The target is the iron-sulfur cluster assembly enzyme ISCU: MAAAGAGRLRRAASALLLRSPRLPARELSAPARLYHKKVVDHYENPRNVGSLDKTSKNVGTGLVGAPACGDVMKLQIQVDEKGKIVDARFKTFGCGSAIASSSLATEWVKGKTVEEALTIKNTDIAKELCLPPVKLHCSMLAEDAIKAALADYKLKQEAKKDEPEKQ

The starting binder is a nanobody, numbered sequentially along its chain: QVQLVESGGALVQPGGSLRLSCAASGFTIEDAYPRWYRQAPGKEREWVAGMNTLTGEISYEDSVKGRFTISRDDARNTVYLQMNSLKPEDTAVYYCNVFDDSMYWGQGTQVTVSS

Here is the predicted structure of the unmutated complex.
Amino acid sequence: MAAAGAGRLRRAASALLLRSPRLPARELSAPARLYHKKVVDHYENPRNVGSLDKTSKNVGTGLVGAPACGDVMKLQIQVDEKGKIVDARFKTFGCGSAIASSSLATEWVKGKTVEEALTIKNTDIAKELCLPPVKLHCSMLAEDAIKAALADYKLKQEAKKDEPEKQ
Amino acid sequence: QVQLVESGGALVQPGGSLRLSCAASGFTIEDAYPRWYRQAPGKEREWVAGMNTLTGEISYEDSVKGRFTISRDDARNTVYLQMNSLKPEDTAVYYCNVFDDSMYWGQGTQVTVSS
């Protein structure tokens, strides 16, 4: 743990800091009893957890957060020469719906072109996961993460077009 | 090694100002999501402010809007919280939190607002 003062004195206290509060209390309220089986599945068996090399020109990184609930998502895509997403990874700290939304988002973008992935909507994610109304912001965050990753990728491709020609 | 080190907490009178700093090492804040939290005695830790350094979006908890300003200095790899018009209810330990590939927390810095 990076907190040198606290970490030096109490390694066990660092476990609390590593679990870092996802949100003040709001995350742990009623949603656990309302989670659909699909949310539970993605929460207990998340797909595509991990990271990609953010310095690679073929990797787009989306980093988004929900201020009110404190959820944060990082979603990364790797795009091949043909514009197809061949890998997608995520790291999310948040409620079960946030984890499930990002897990599902990575599943859905894999195999799609950049253009196709842009069409994924929060409403599609929310419908597939049967999110209750109080958790719809989690699907919005996932859509935002996809769009941010794609935007980052596109910026990197525009920089490649500006590279000097060989000769 | 990754570290977050907060500083700047102090005792101040109501109406006063403080600037908290959170210096990061072992990773760059430029592609990260720094946030400030606080925890008053006997209360749960609560979110105060956040900054998405990739997009530039900044947000604040309602009770601090207009009084607190989150900012950064990429050259120093540091996040700041400027706190103006401080009130006794702002008394808390303030924690720096940064999400990059993992979730990182600082040790906290005490802010006390009292006459």
């Amino acid at each position: 743990m990076a907190a040198a003062g606290a970490g030096r004195l109490r390694r066990a206290a660092s476990a609390l800091l590593l679990r870092s509060p996802r949100l003040p209390a709001r995350e742990l309220s009623a949603p656990a009893r309302l989670y659909h089986k699909k949310v539970v599945d993605h929460y207990e068996n998340p797909r595509n957890v991990g990271s990609l090399d953010k310095t690679s020109k073929n990797v787009g990184t989306g980093l988004v957060g929900a201020p009110a609930c404190g959820d944060v998502m990082k979603l990364q895509i790797q795009v091949d020469e043909k514009g197809k997403i061949v890998d997608a990874r995520f790291k999310t700290f948040g409620c079960g719906s946030a984890i499930a939304s990002s897990s599902l988002a990575t599943e859905w973008v894999k195999g799609k072109t950049v253009e196709e992935a842009l069409t994924i909507k929060n409403t599609d994610i929310a419908k597939e996961l049967c999110l209750p109304p109080v958790k719809l912001h989690c699907s919005m965050l996932a859509e935002d993460a996809i769009k941010a990753a794609l935007a980052d990728y596109k910026l990197k491709q525009e920089a490649k077009k500006d590279e000097p020609e060989k000769q | 090694q990754v570290q977050l080190v907060e500083s700047g907490g102090a005792l101040v009178q109501p109406g006063g100002s403080l600037r908290l700093s959170c210096a990061a090492s072992g990773f760059t804040i430029e592609d990260a999501y720094p946030r400030w939290y606080r925890q008053a005695p006997g209360k749960e830790r609560e979110w105060v402010a956040g900054m998405n350094t990739l997009t530039g979006e900044i947000s604040y908890e309602d009770s601090v809007k207009g009084r607190f300003t989150i900012s950064r200095d990429d050259a120093r790899n540091t996040v700041y919280l400027q706190m103006n018009s401080l009130k006794p209810e702002d008394t808390a330990v303030y924690y720096c939190n940064v999400f990059d590939d993992s979730m990182y927390w600082g040790q906290g810095t005490q802010v006390t607002v009292s006459s």

Nothing here comes from a binding measurement; every structure and every outcome is computed.

We begin with p.Met103Ala in the binder's CDR3, where methionine rests against target Phe93. Our model suggests that this replacement leaves recognition of the target about the same. The pose shifts and alanine still reaches Phe93, so the long side chain seems dispensable. The starting design remains the incumbent, our best so far.

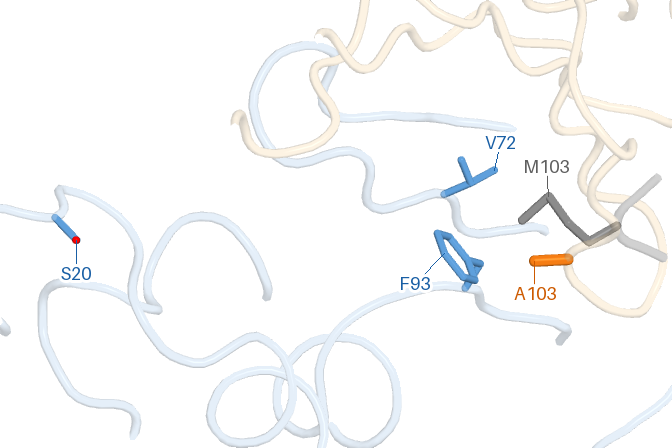
Binder p.Met103Ala near target Val72 and Phe93, with the old side chain gray, the new one orange and target residues blue. The close-ups each come from a single predicted structure, whose polar contacts are dashed; the text goes by what most predictions agree on, which may be fewer bonds.

The next mutant combines p.Met103Ala with p.Thr28Ser and p.Arg35Val in CDR1. Thr28 has no steady contact, while Arg35 hydrogen-bonds to the backbone of target Gly70. Built from the incumbent, this is predicted to be much the stronger binder, and it takes over. Ser28 and Ala103 make no lasting contact, and Val35 grazes target Val72. In the shifted pose, binder Tyr37 supplies the bond to Gly70, and binder Trp47 meets target Ala66 and Gly70. Removing the bulky arginine may let these framework residues approach, though that replacement is not tested alone.

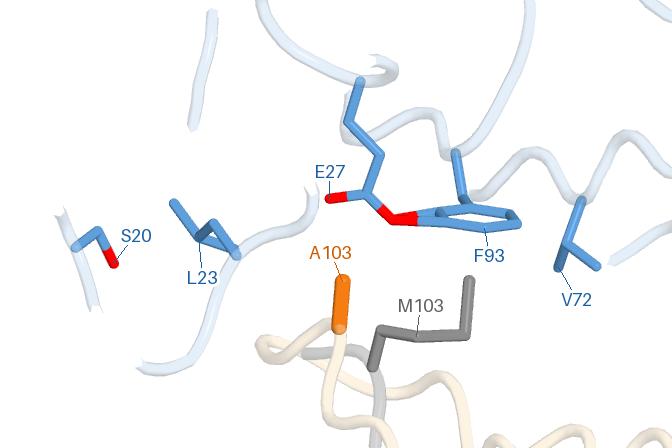
Binder p.Met103Ala with target Val72 and Phe93 among the residues drawn.

Now consider p.Asp31Ser in CDR1, with p.Phe99Tyr and p.Tyr104Lys in CDR3. Asp31 lies against target Lys54, Phe99 against target Leu63, Val72, Lys74, Lys91, Thr92 and Phe93, and Tyr104 holds nothing steadily. With these on the binder, predicted binding is down versus the incumbent, which stays. Ser31 keeps Lys54 and Lys104 is free, but Tyr99 retains only Val72 and Phe93. Its hydroxyl may suit this largely nonpolar patch poorly.

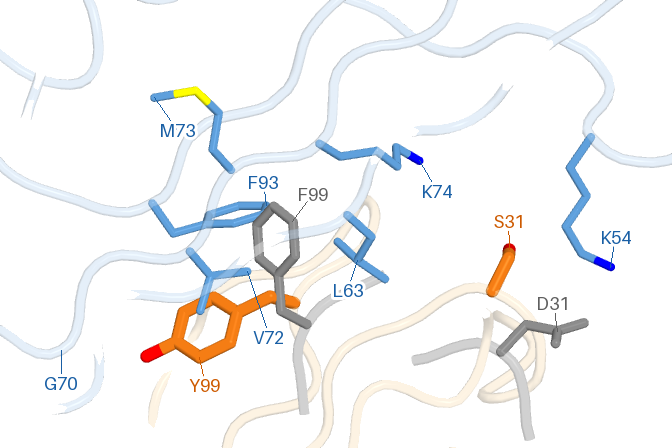
Binder p.Phe99Tyr and p.Asp31Ser with target Lys54, Leu63, Val72 and Phe93.

Next come p.Tyr33Arg, p.Asn52Gly and p.Asp100Ser, one in each CDR. Tyr33 covers target Leu63, Val64, Gly65 and Val72, Asn52 hydrogen-bonds to the Leu63 backbone, and Asp100 forms a salt bridge with target Lys74. Our model suggests that the combination severely hinders recognition, so we drop it. No reliable pose emerges. Putting a charge on a nonpolar strand surface while removing polar links could explain that.

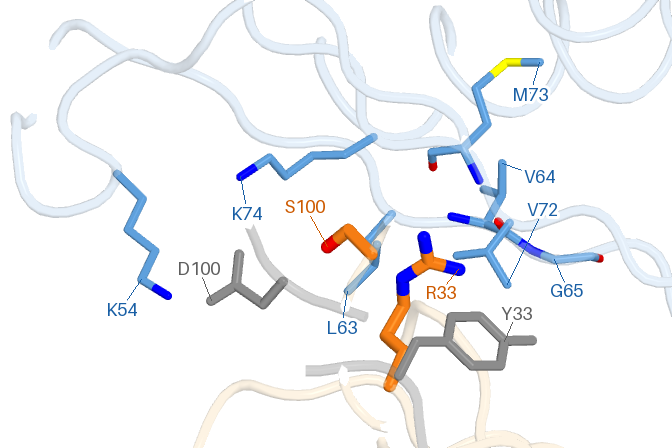
Binder p.Tyr33Arg and p.Asp100Ser laid onto the earlier pose, with target Leu63, Val72 and Lys74.

We then take p.Asp31Ser alone, changing the neighbor of target Lys54. This mutant is predicted to be neither stronger nor weaker than the incumbent, and is not kept. Serine brushes target Lys54 and Leu63. The charge appears unnecessary, which points to positions 99 or 104 for the earlier decline with Ser31.

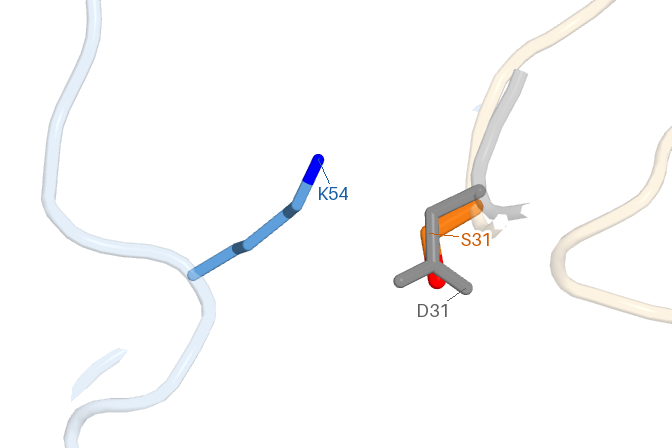
Binder p.Asp31Ser beside target Lys54.

The following mutant pairs p.Ser59Gln in CDR2 with p.Tyr104Arg. Ser59 just reaches target Pro67, and Tyr104 has no regular partner. Computed binding is up, and this becomes the incumbent. Gln59 leans on Pro67 and hydrogen-bonds to the backbone of target Gly65, while Arg104 stays unengaged. The longer reach of glutamine's amide is a plausible cause, although the two replacements are not separated.

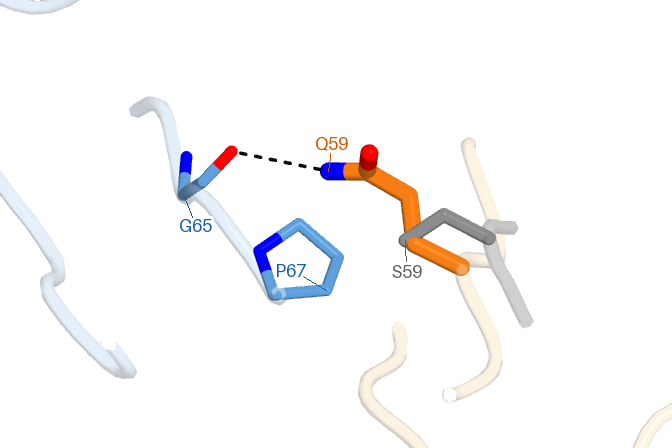
Binder p.Ser59Gln with target Gly65 and Pro67.

We turn to p.Tyr33Val with p.Leu54Phe. Tyr33 spans target Leu63 through Gly65 and Val72, and Leu54, in CDR2, also touches Leu63. Our model suggests that the pair greatly impairs recognition, and the incumbent stands. The complex cannot be placed with confidence. Valine may be too short to cover the strand, or phenylalanine may crowd Leu63.

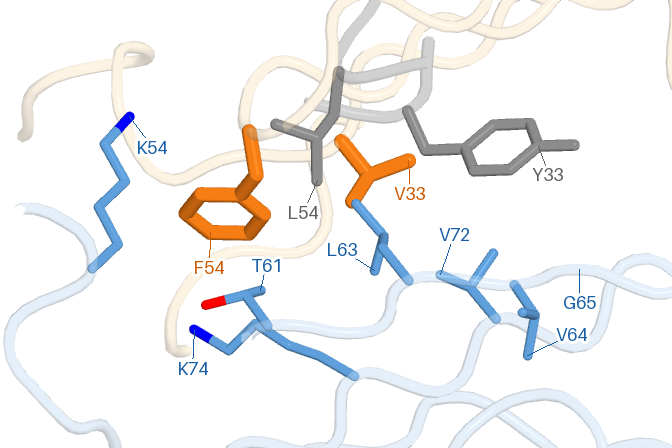
Binder p.Tyr33Val and p.Leu54Phe with target Leu63, Val64, Gly65 and Val72.

Now p.Asp100His, at a CDR3 position that by this stage only skims target Lys74. The mutant is predicted to bind more strongly than the incumbent, and replaces it. Histidine itself makes no steady contact, so local chemistry does not explain the gain. The pose moves: binder Tyr33 and Val35 meet target Pro67 and binder Trp47 meets target Ala68, while Tyr33 leaves target Leu63 and Tyr37 leaves target Gly70.

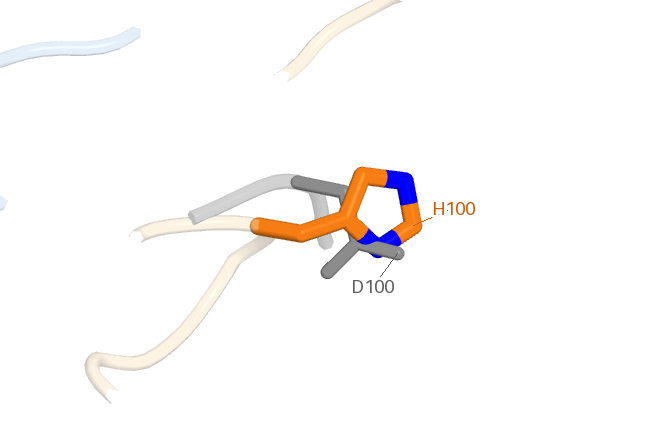
Binder p.Asp100His, with no target residue close enough to draw.

With p.Phe99Met, we change the ring that lies against target Leu63, Val72, Lys91, Thr92 and Phe93. Predicted binding is far down, and phenylalanine stays. Methionine keeps only Phe93, and the salt bridge to target Lys74 passes from binder Asp101 to Asp31. Being hydrophobic is apparently not enough; this strand surface seems to need a broad, flat ring.

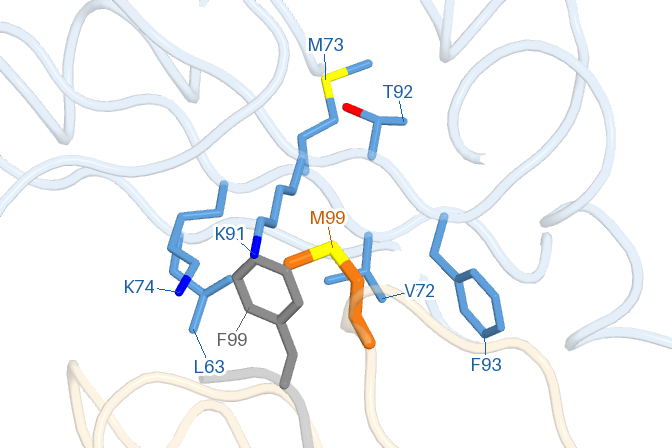
Binder p.Phe99Met with target Leu63, Val72, Lys91, Thr92 and Phe93.

Nearby, p.Ala103Gly removes a methyl group that now sits against target Phe93. Our model suggests that this sharply weakens recognition, so alanine is retained. Glycine scarcely reaches Phe93, and binder Phe99 loses target Leu63, Lys91 and Thr92. Glycine's flexibility may loosen CDR3 and unseat that ring.

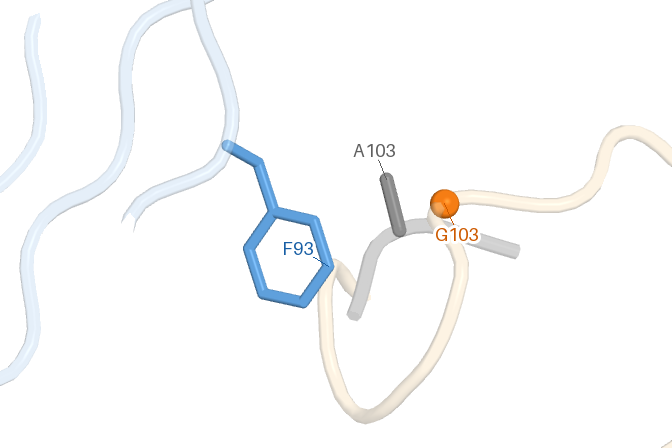
Binder p.Ala103Gly beside target Phe93, with the old binder laid onto the new pose.

Next, p.Val35Arg, p.Gln59Ser and p.Ala103Met restore starting residues. Val35 and Gln59 touch target Pro67, Gln59 also bonds to target Gly65, and Ala103 touches target Phe93. This mutant is expected to bind far more weakly than the incumbent, and is set aside. No dependable pose is found. The same residues were accommodated at the start, so their fit probably depends on the rest of the binder.

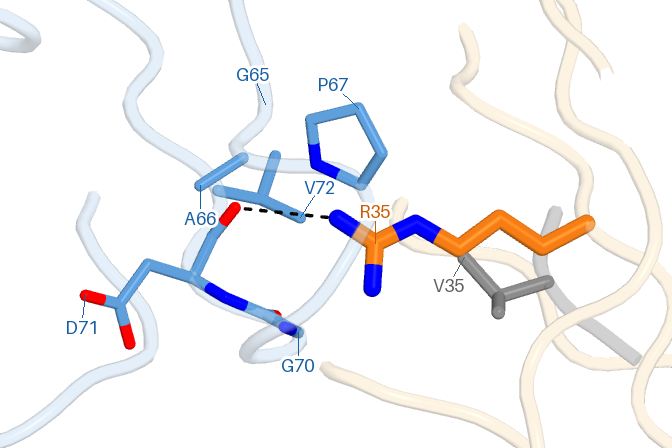
Binder p.Val35Arg with target Gly65, Pro67, Gly70 and Val72.

Back in CDR1, we have p.Asp31Gln with p.Tyr33Phe. Asp31 touches target Lys54, and Tyr33 now covers target Val64, Gly65, Pro67 and Val72. Modelled binding is far down, leaving the incumbent in place. The prediction settles on no convincing arrangement. The tyrosine hydroxyl may matter, or position 31 may accept serine but not a longer side chain.

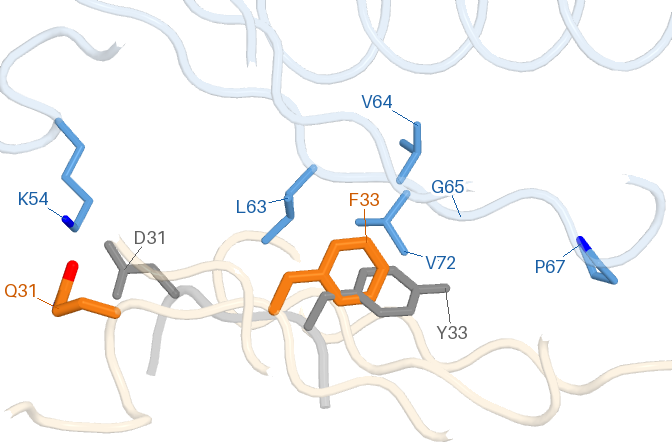
Binder p.Tyr33Phe and p.Asp31Gln with target Lys54, Gly65, Pro67 and Val72.

Then p.Ala32Ile and p.Tyr33Gln alter the same tyrosine and its neighbor, an alanine in faint contact with target Leu63. Our model suggests that they badly hinder recognition, and neither is kept. The binder's placement is uncertain. Glutamine lacks the aromatic face, and isoleucine might distort the loop.

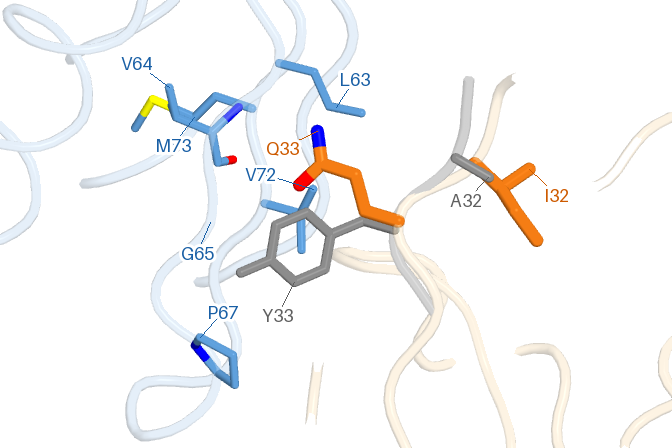
Binder p.Tyr33Gln and p.Ala32Ile laid onto the earlier pose, with target Leu63, Gly65, Pro67 and Val72.

Another mutant carries p.Asp31Val, p.Asn52Met and p.Phe99Leu. The old residues respectively touch target Lys54, bond to the target's Leu63 backbone, and cover the patch around target Val72 and Phe93. It is predicted to be much weaker than the incumbent, which holds. No trustworthy pose results. Methionine cannot reproduce asparagine's hydrogen bond and leucine has no ring, so either could contribute.

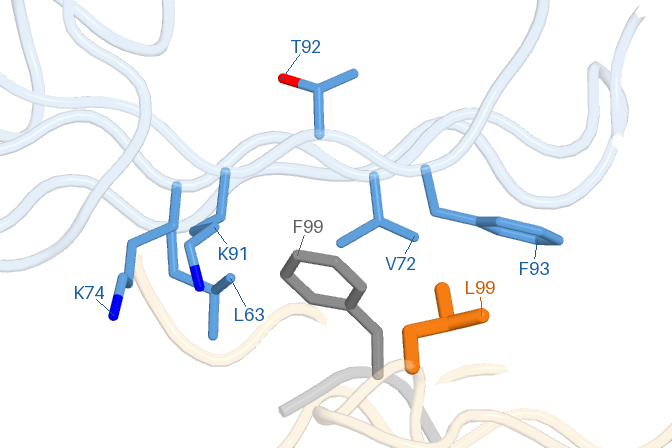
Binder p.Phe99Leu laid onto the earlier pose, with target Leu63, Val72, Lys91 and Phe93.

Consider p.Val35Met with p.Asp101Glu. Val35 contacts target Pro67, while Asp101, in CDR3, pairs with target Lys74 and lies against target Lys91. Predicted binding is down, and we keep the incumbent. Met35 trades Pro67 for target Val72 and Phe93, and Glu101 forms salt bridges with both lysines and a hydrogen bond to target Ser51. These added links do not account for the decline; perhaps the longer side chains displace the binder.

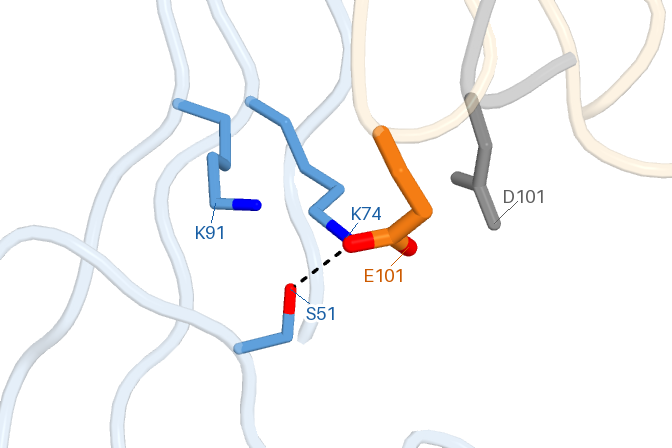
Binder p.Asp101Glu with target Ser51, Lys74 and Lys91.

Now p.Gln59Tyr and p.Ala103Tyr change the glutamine at target Gly65 and Pro67 and the alanine at target Phe93. Our model suggests that recognition suffers greatly, so both are discarded. The tyrosines keep Pro67 and Phe93, but the Gly65 hydrogen bond disappears. Binder Tyr33 and Val35 lose Pro67, and binder Trp47 loses target Ala68, as though the added bulk pushes the binder out of position.

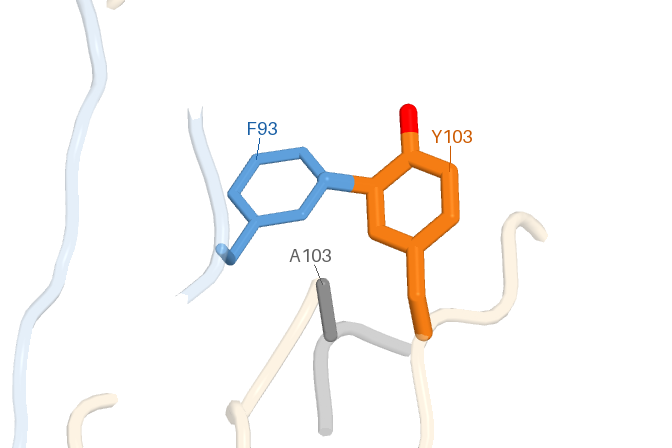
Binder p.Ala103Tyr beside target Phe93.

We move to p.Tyr33Gln, p.Phe99Leu and p.Asp101Glu. The two old rings flank target Val72, and Asp101 pairs with target Lys74. This mutant is computed to be far weaker than the incumbent, and is not adopted. Its pose is unresolved, plausibly because both aromatic surfaces go at once.

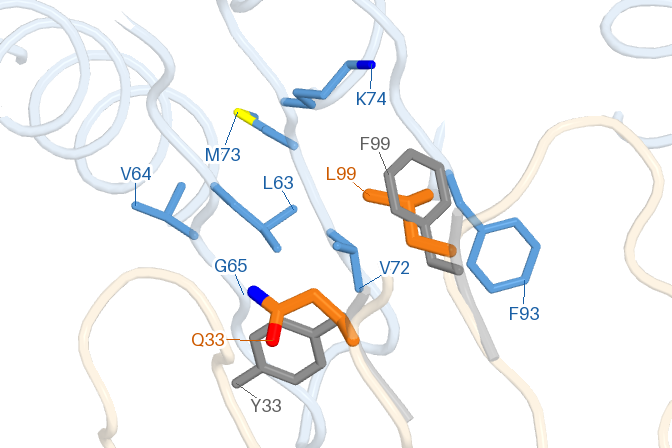
Binder p.Phe99Leu and p.Tyr33Gln laid onto the earlier pose, with target Leu63, Val72 and Phe93.

Take p.Asp31Trp with p.Tyr33Phe, changing the contact with target Lys54 and the ring over target Val64, Gly65, Pro67 and Val72. Predicted binding is far down versus the incumbent, which remains. Again no credible pose appears, and we cannot separate tryptophan's bulk from the missing hydroxyl.

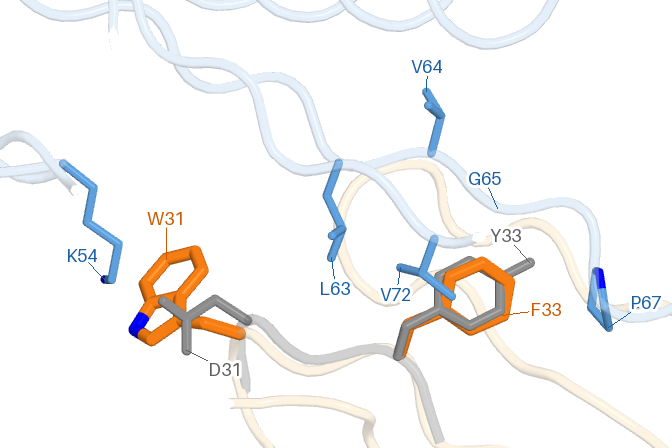
Binder p.Tyr33Phe and p.Asp31Trp laid onto the earlier pose, with target Lys54, Gly65, Pro67 and Val72.

The best design overall carries p.Thr28Ser, p.Arg35Val, p.Ser59Gln, p.Asp100His, p.Met103Ala and p.Tyr104Arg. It has a confidently modelled interface and is predicted to bind far better than the start: QVQLVESGGALVQPGGSLRLSCAASGFSIEDAYPVWYRQAPGKEREWVAGMNTLTGEIQYEDSVKGRFTISRDDARNTVYLQMNSLKPEDTAVYYCNVFHDSARWGQGTQVTVSS

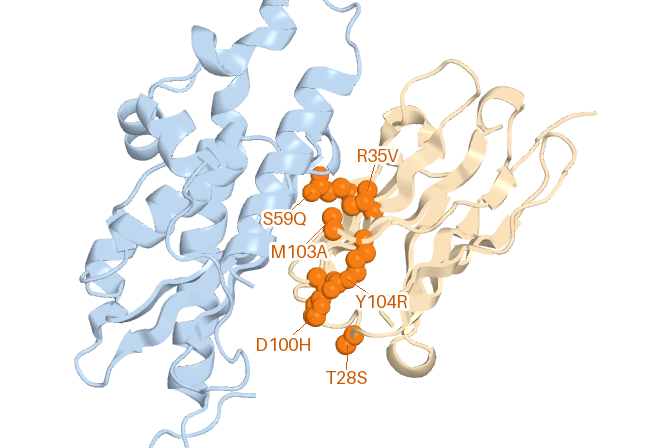
The final complex, with the target pale blue, the binder pale orange and side chains that differ from the start as orange spheres.

So what does ISCU want? The predictions favor aromatic cover for its exposed strands: binder Phe99 over target Leu63, Val72 and Phe93, and binder Tyr33 over target Val64, Gly65, Pro67 and Val72. The evidence for Phe99 is direct, whereas Tyr33 is only ever replaced alongside other residues.

Around those rings, the favored binder has a compact Val35 and framework Trp47 against target Pro67, Leu54 against target Leu63, and Ala103 against target Phe93. The amides of binder Asn52 and Gln59 bond to the target backbone at Leu63 and Gly65, and binder Asp101 offers an acid to target Lys74. Histidine is preferred to aspartate at binder position 100, for reasons the contacts leave unclear.

The predictions argue against losing either ring, against glycine at 103 and, less certainly, against bulky residues at 35, 59 and 103. Extra salt bridges do not guarantee a gain when the surrounding fit changes.